# A helical minibinder against a PIN domain-containing protein

The starting design is a 67-residue minibinder that lays two helices against a PIN domain-containing protein from Euryarchaeota. All structures and binding outcomes here are computed predictions, not assay results.

Target sequence: MNLFIDSVVWIGAKLKNDQWHEASVKIINKFIKRDIKKVYVTDHIILESVNFILRKGGFDAALEMLNIFENHDRIEKINIDEITFARASTIFSKYPGLSITDASTVAVMEELGIKKVYSFDKGFDMIDWVVRLK

Starting design: QTRREQVKQAYEELMKLLEELEKELKEIEEEGGDDDDEKKKEILSQMSDIYWAALGAEALLKDDDDQ

Modelled complex:
């Protein structure tokens, strides 16, 4: 099953005081148990996740998250090129309430034919073909 | 014992601990106890520590079958 895990889930899983920690732990546990065998992240998700964790959780937590993103074979990293970002900009303009990171995720999901994303951001619900999991 | 073998053994031990904690969490959630929130939070915290260690170990083992 091909799916994305949004930055809010990675952040919630890493930061024990995050409001989404319990829900995020359960999602990441499915990934570590291989109930979810492979997940996708964009370079925008990586940047947002690591920078937020650096600011709120400190350097060691941020470095650990970055090392997992860089080295874990079951996390597929997608670089967003100029063409994909142009599509993301269009999506951002169409759906008020999506962040540009979320819009870029939708653009990559559209390009790859992936419909599912774990996220607590209800903005994804505006897009009828996107299935937001939590 | 090689570094890869040491990491694989640690990964297997971490996965066993995680399975035990998941079972404990499920039991607490099924009982629906009024004031088990502190114990639930402790189990979630322990699971978090363990799965980050297990993810790190798995990343080190990404190509370990005859390296």
């Amino acid at each position: 099953m091909n799916l994305f895990i949004d930055s809010v889930v990675w952040i919630g899983a890493k930061l024990k005081n995050d409001q989404w920690h319990e829900a995020s732990v359960k999602i990441i546990n499915k990934f570590i148990k291989r109930d979810i065998k492979k997940v996708y992240v964009t370079d925008h998700i990586i940047l947002e996740s690591v920078n937020f964790i650096l600011r709120k959780g400190g350097f060691d937590a941020a470095l650990e998250m970055l090392n997992i993103f860089e080295n874990h074979d079951r996390i597929e990293k997608i670089n967003i090129d100029e063409i994909t970002f142009a599509r993301a900009s269009t999506i951002f303009s169409k759906y008020p309430g999506l962040s540009i990171t979320d819009a870029s995720t939708v653009a990559v999901m559209e390009e790859l034919g992936i419909k599912k994303v774990y996220s607590f951001d209800k903005g994804f619900d505006m897009i009828d073909w996107v299935v937001r999991l939590k | 014992q090689t570094r890869r073998e040491q990491v694989k053994q640690a990964y297997e031990e971490l996965m066993k601990l995680l399975e035990e904690l998941e079972k404990e969490l499920k039991e607490i959630e099924e009982e629906g106890g009024d004031d088990d929130d502190e114990k639930k939070k402790e189990i979630l915290s322990q699971m978090s520590d363990i799965y980050w260690a297990a993810l790190g170990a798995e990343a080190l083992l990404k190509d370990d079958d005859d390296q």

Binder helix 2 supplies most of the interface. Its L44, M47 and Y51 rest on target V25, its W52 lies among target A13, K14, M65 and I68, and its L55 meets target F31, I32 and H72. Binder E58 forms salt bridges with target R34 and R74. From helix 1, binder M15 and L18 cover target I32, while binder E22 reaches target N29 and K33. Each trial applies swaps to the running best, initially this design.

## Trial 1

Once E22A, K40M, L44Y and E58D are introduced, the predicted interaction weakens sharply. No reliable pose emerges, so the new contacts are unknown. The first two swaps remove charges that pair with target K33 and E22, and the shorter D58 may struggle to reach target R34 and R74.

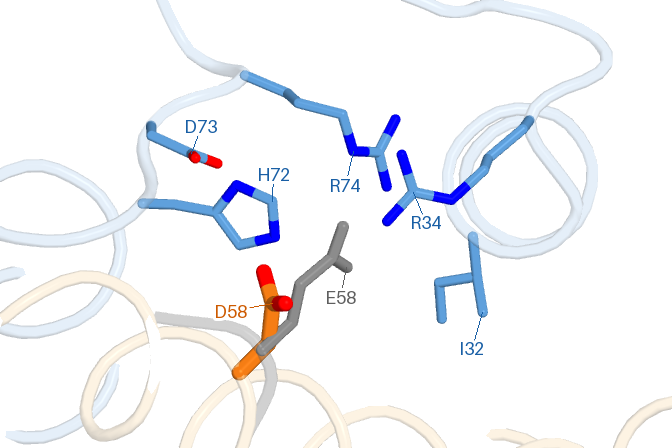
Binder E58D, with the old side chain in gray, the new one in orange, and target residues including R34, H72 and R74 in blue. These views use one predicted model apiece and draw its polar contacts as dashes; a bond that most other predictions lack is treated as absent in the text.

## Trial 2

In comparison to the running best, the binder carrying Y11Q, L44M, S45L and A59L shows a large loss of predicted affinity. Its placement is uncertain. Leucine cannot keep the hydrogen bond from binder S45 to target K16, and L59 adds bulk beside target N71 and H72, but no single cause can be identified.

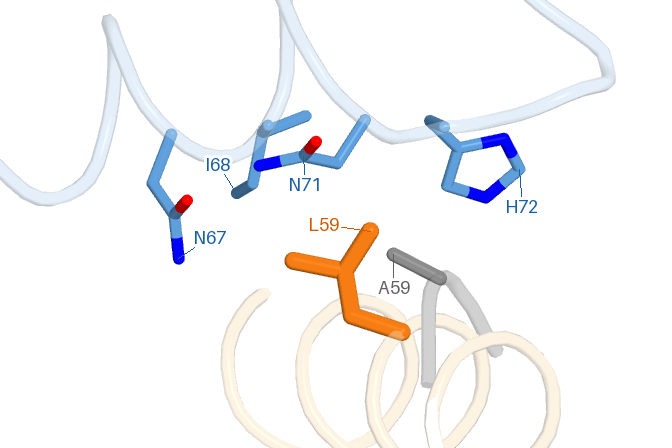
Binder A59L beside target N67, I68, N71 and H72.

## Trial 3

For the S45V and L55N variant, the computed affinity declines steeply. The binder finds no dependable position. Valine lacks the hydroxyl that bonds to target K16, and polar asparagine is probably a poor substitute for leucine against the hydrophobic target F31 and I32.

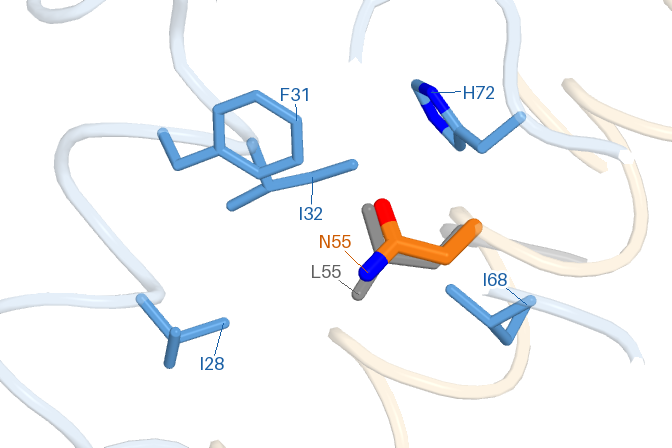
Binder L55N, overlaid on the earlier pose, near target F31, I32 and H72.

## Trial 4

The predicted effect of S48A, W52F, E58D and K62H on affinity is strongly detrimental. The bound arrangement is unresolved. The first two swaps remove groups that hydrogen-bond to the backbone of target A13, and binder E58 is shortened as in trial 1. Either change could contribute.

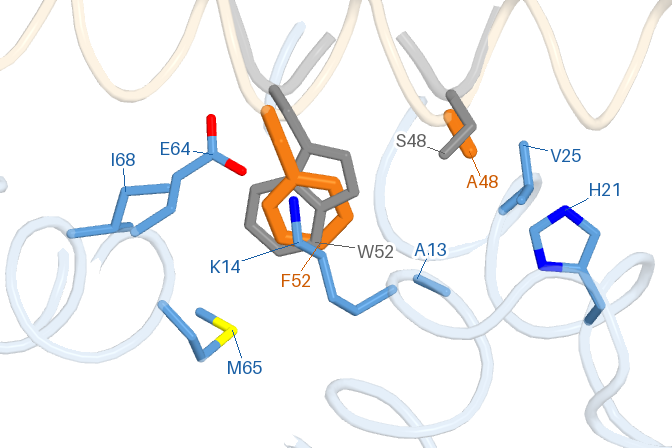
Binder W52F and S48A among target A13, K14, V25, M65 and I68.

## Trial 5

Once E22P, L25W, S48E and E58R are introduced, the modelled interaction weakens greatly. There is no trustworthy pose to inspect. Proline may disturb binder helix 1, and R58 would plausibly repel target R34 and R74, which attract the original glutamate.

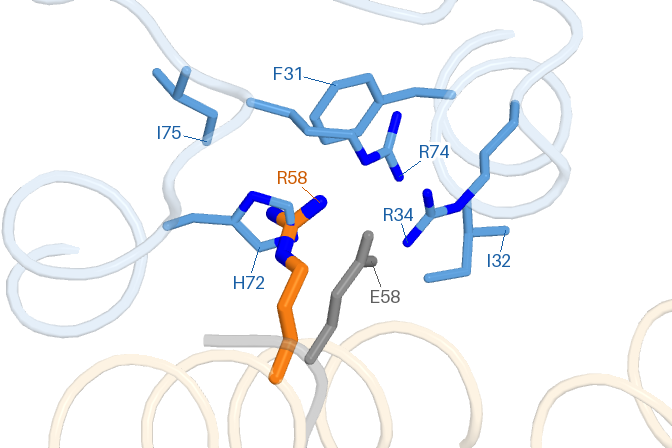
Binder E58R, overlaid on the earlier pose, near target R34, H72 and R74.

## Trial 6

Compared with the running best, the binder carrying K41H, L44F and W52F gains predicted affinity. Binder H41 hydrogen-bonds to the backbone of target K16, where lysine has no lasting contact. Binder F44 keeps leucine's contacts with target E22 and V25 and extends to K26. Binder F52 retains tryptophan's packing partners but loses its hydrogen bond to target A13.

Elsewhere, binder Y51 gains a hydrogen bond to target N29, and binder E29 loses its salt bridge to target K26. Broader packing and new hydrogen bonds may outweigh the losses. All three swaps carry forward.

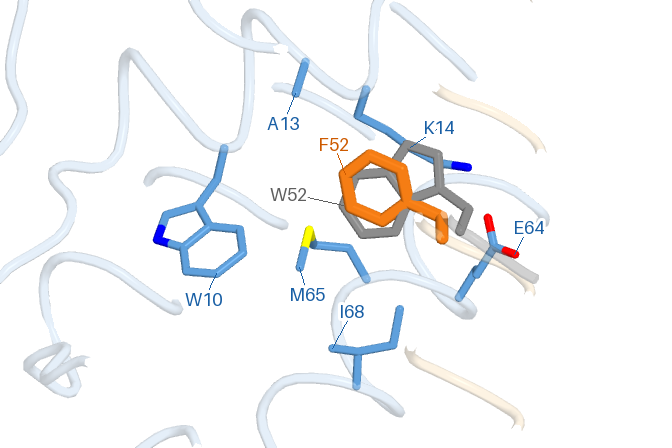
Binder W52F among target A13, K14, M65 and I68.

## Trial 7

For the K23A and Y51Q variant, the predicted affinity improves greatly. Binder position 23 has no stable target contact before or after. Binder Q51 keeps tyrosine's hydrogen bond to target N29 and its packing against I28 and I32, and adds a hydrogen bond to the backbone of target V25. Binder M47 also settles against that valine.

A slim amide may fit this partly polar site better than a ring, although Y51Q is not tested alone. Both swaps join the running best.

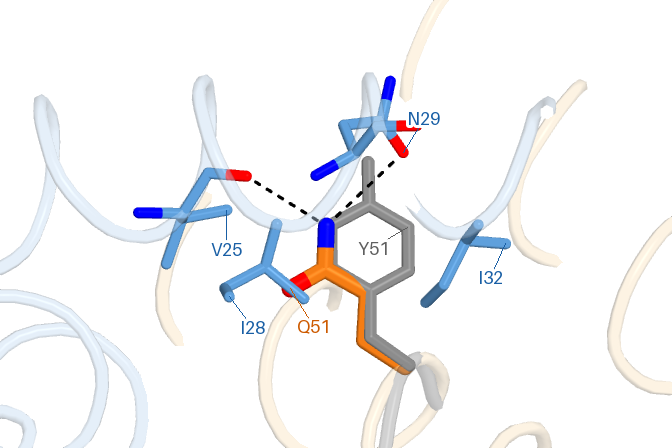
Binder Y51Q beside target V25, I28, N29 and I32.

## Trial 8

Little effect on affinity is expected from Q1L, S45G and D63I. Binder position 1 stays out of the interface, and G45, like serine, only grazes target K16 and H21. Binder I63 gains contact with target N71 without evident benefit. The running best stands.

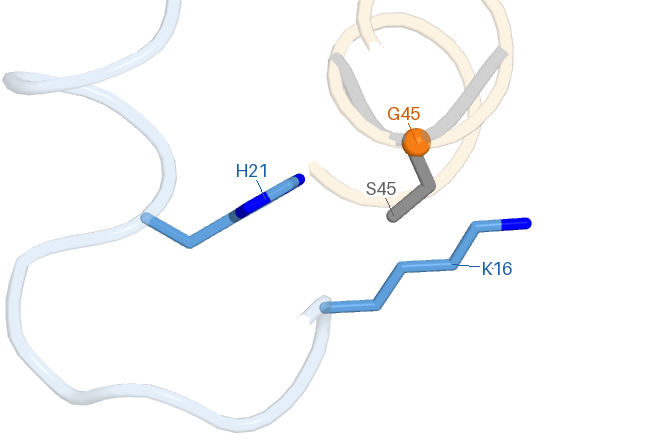
Binder S45G near target K16 and H21.

## Trial 9

Once E12D and K62N are introduced, the predicted interaction persists essentially unaltered. Neither acid at binder position 12 engages the target, and N62 rests against target D73 as lysine does. Neither swap is kept.

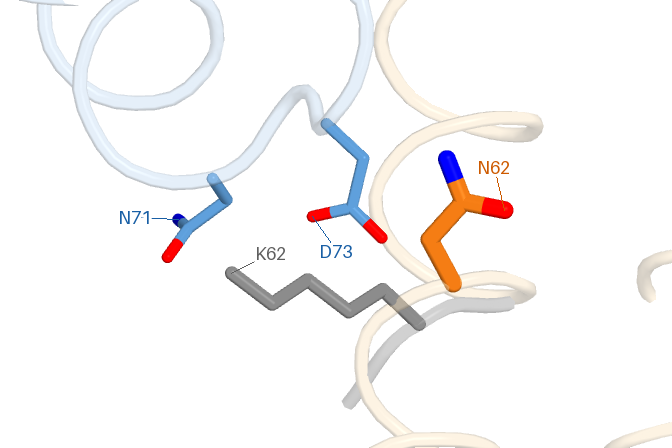
Binder K62N near target N71 and D73.

## Trial 10

Relative to the running best, the binder carrying H41K, F44K, S45W and E58Q shows a large loss of computed affinity. Binder K41 drops the hydrogen bond to the backbone of target K16, though W45 supplies one. Binder K44 pairs with target E22, but leaves V25 and sits near the like charge of K26. Binder Q58 still makes hydrogen bonds but forfeits both salt bridges. The new contacts apparently cannot repay these losses.

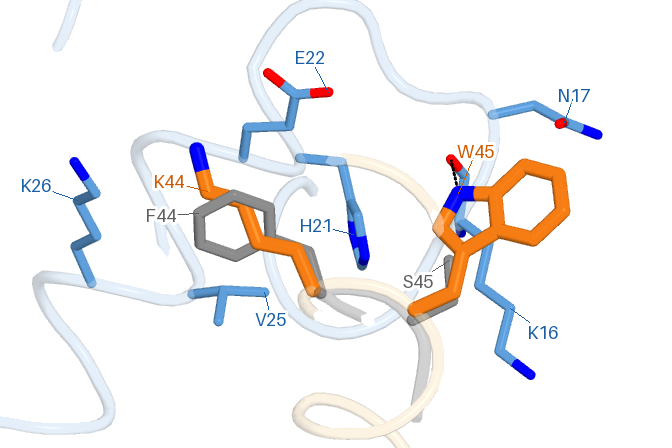
Binder F44K and S45W near target K16, E22, V25 and K26.

## Trial 11

For the H41K, S45A, S48A and A59I variant, the predicted affinity holds roughly steady. Hydrogen bonds to the backbones of target K16 and A13 disappear. Meanwhile, binder A45 leans on target K16, and binder I59 adds contacts with target N67 and I68. Either packing compensates or those bonds matter little. The running best is unchanged.

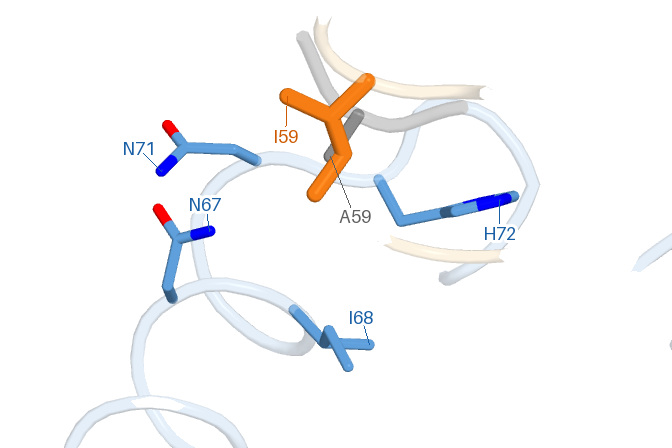
Binder A59I beside target N67, I68, N71 and H72.

## Trial 12

The computed effect of L18Q, H41Y, L55V and E58Q on affinity is severely detrimental. The binder cannot be placed reliably. Valine may be too short to fill leucine's site among target F31, I32, I68 and H72, and binder position 58 again loses its charge.

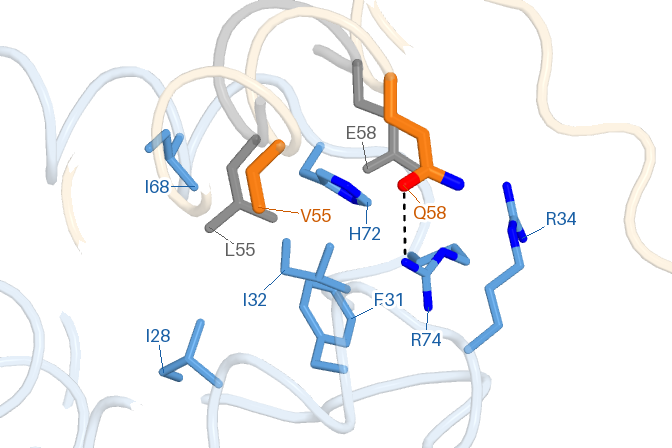
Binder L55V and E58Q near target F31, I32, R34, H72 and R74.

## Trial 13

Once F44P, S45V, S48G and L55K are introduced, the predicted interaction weakens drastically. No convincing complex forms. Proline and glycine may destabilize binder helix 2, while K55 would bring a charge into the hydrophobic patch around target F31 and I32.

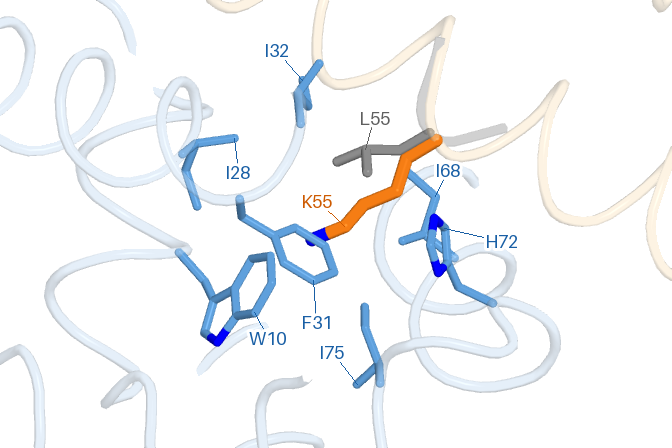
Binder L55K, overlaid on the earlier pose, near target F31, I32, I68 and H72.

## Trial 14

Against the running best, the binder carrying D37E, H41F, S45L and E58F shows a steep loss of modelled affinity. Binder F58 touches target H72 and D73 but cannot form salt bridges to the arginines. Binder E37 approaches the like charge of target E22, and binder F41 loses the hydrogen bond to target K16, which L45 now lies against. Poorer charge matching is a plausible cause.

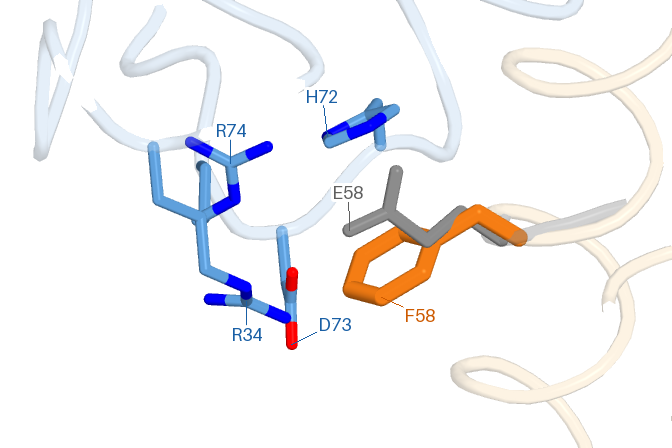
Binder E58F near target R34, H72, D73 and R74.

## Trial 15

For the E29D and K62N variant, the computed affinity stays about level. Binder D29 gives up only a marginal contact with target K26, and binder N62 stays against target D73. Neither swap is retained.

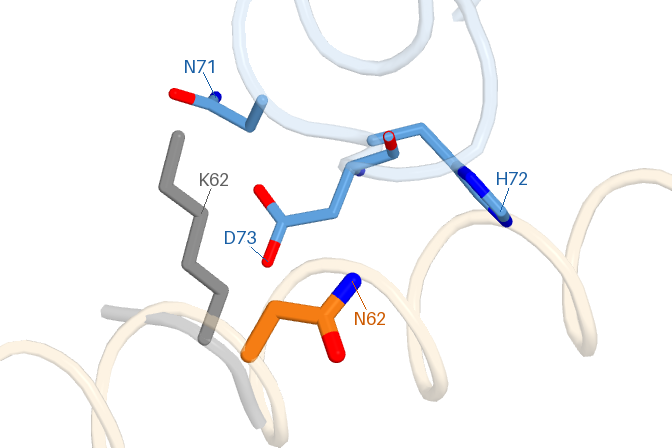
Binder K62N near target N71, H72 and D73.

## Trial 16

The expected effect of S48I, F52E and K62S on affinity is highly detrimental. The pose is uncertain. Glutamate probably suits target M65 and I68 poorly compared with an aromatic ring, and branched I48 may crowd the backbone of target A13.

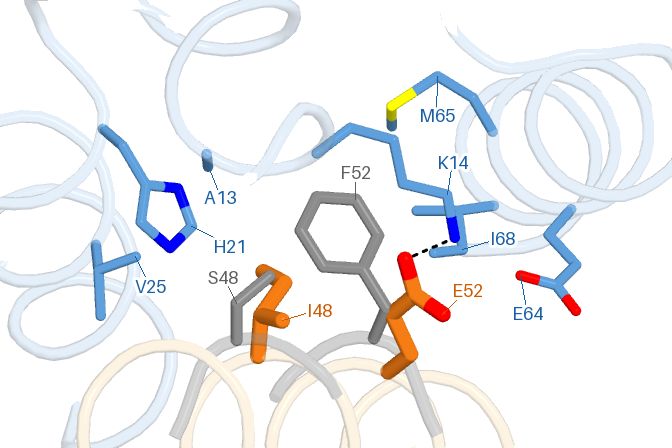
Binder F52E and S48I among target A13, V25, M65 and I68.

## Trial 17

Once E19D, S45G and S48A are introduced, the modelled interaction remains much the same. Binder D19 gains a salt bridge to target K33, while binder E22 stops packing against that lysine. Binder G45 stays peripheral, and A48 loses serine's hydrogen bond to target A13, which again appears dispensable. The running best stands.

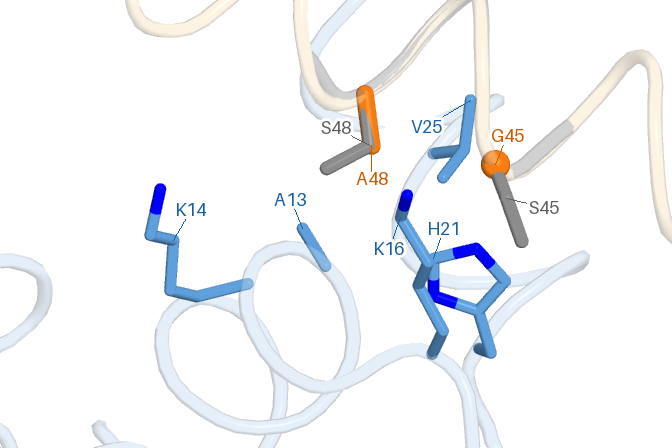
Binder S48A and S45G near target A13, K16, H21 and V25.

## Trial 18

In comparison to the running best, the binder carrying E19D and K62N shows no clear change in predicted affinity. Binder N62 keeps its contact with target D73. Binder D19 again pairs with target K33 as binder E22 loses its packing there, suggesting an even trade. Neither swap carries forward.

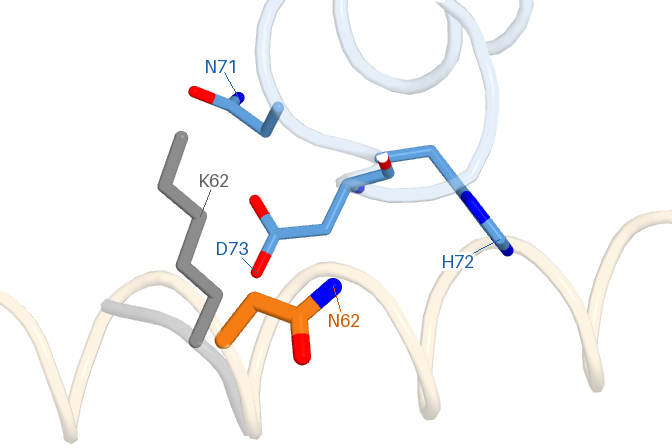
Binder K62N beside target N71, H72 and D73.

## Trial 19

For the D36A, S45G, S48A and L60E variant, the predicted affinity improves. Binder positions 36 and 60 have no persistent target contact before or after. Binder G45 and A48 only brush the surface, without serine's bond to target A13. Elsewhere, target K16 gains packing from binder H41 and a salt bridge from binder E42.

Since S45G and S48A bring no gain alongside E19D in trial 17, D36A or L60E may help indirectly, but their contacts do not explain how. All four swaps are kept.

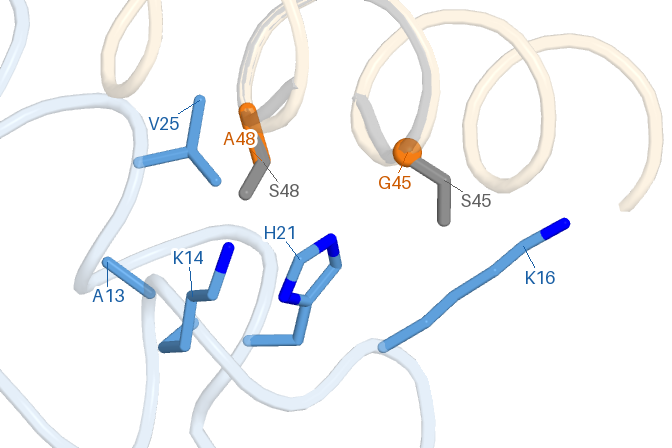
Binder S48A and S45G beside target A13, K16, H21 and V25.

## The final design and what the target wants

The best design overall comes from trial 19 and carries K23A, D36A, K41H, L44F, S45G, S48A, Y51Q, W52F and L60E. It is predicted to bind far better than the start, with a confidently modelled interface.

Final design: QTRREQVKQAYEELMKLLEELEAELKEIEEEGGDDADEKKHEIFGQMADIQFAALGAEAELKDDDDQ

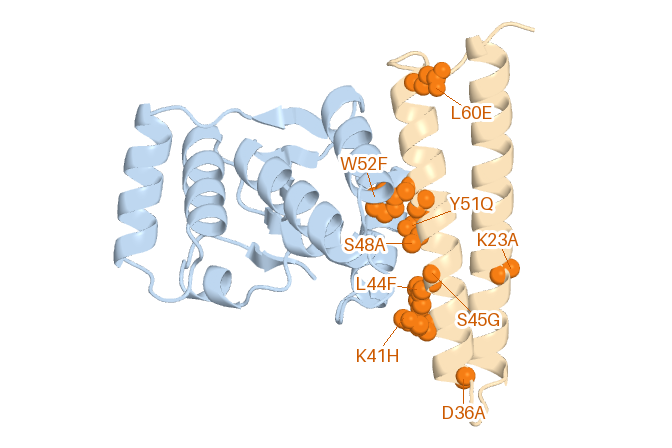
The final complex, with the target in pale blue, the binder in pale orange, and side chains that differ from the start as orange spheres.

The predictions favor a hydrophobic strip along binder helix 2: F44 over target V25, F52 against target M65 and I68, and L55 against target F31 and I32. Within that strip, they favor an amide at binder position 51, bonding to target N29 and the V25 backbone. Acids border it, with binder E58 facing target R34 and R74, binder E22 facing target K33, and binder E42 facing target K16. Small side chains suit binder positions 45 and 48, while 41, 59 and 62 tolerate some variation.

The predictions argue against replacing binder L55 or E58, even conservatively, against charges at binder positions 44 and 52, and against bulk at 45 and 48 or proline in either helix. Each accompanies large predicted losses, though always alongside other swaps, so the individual costs remain inferred.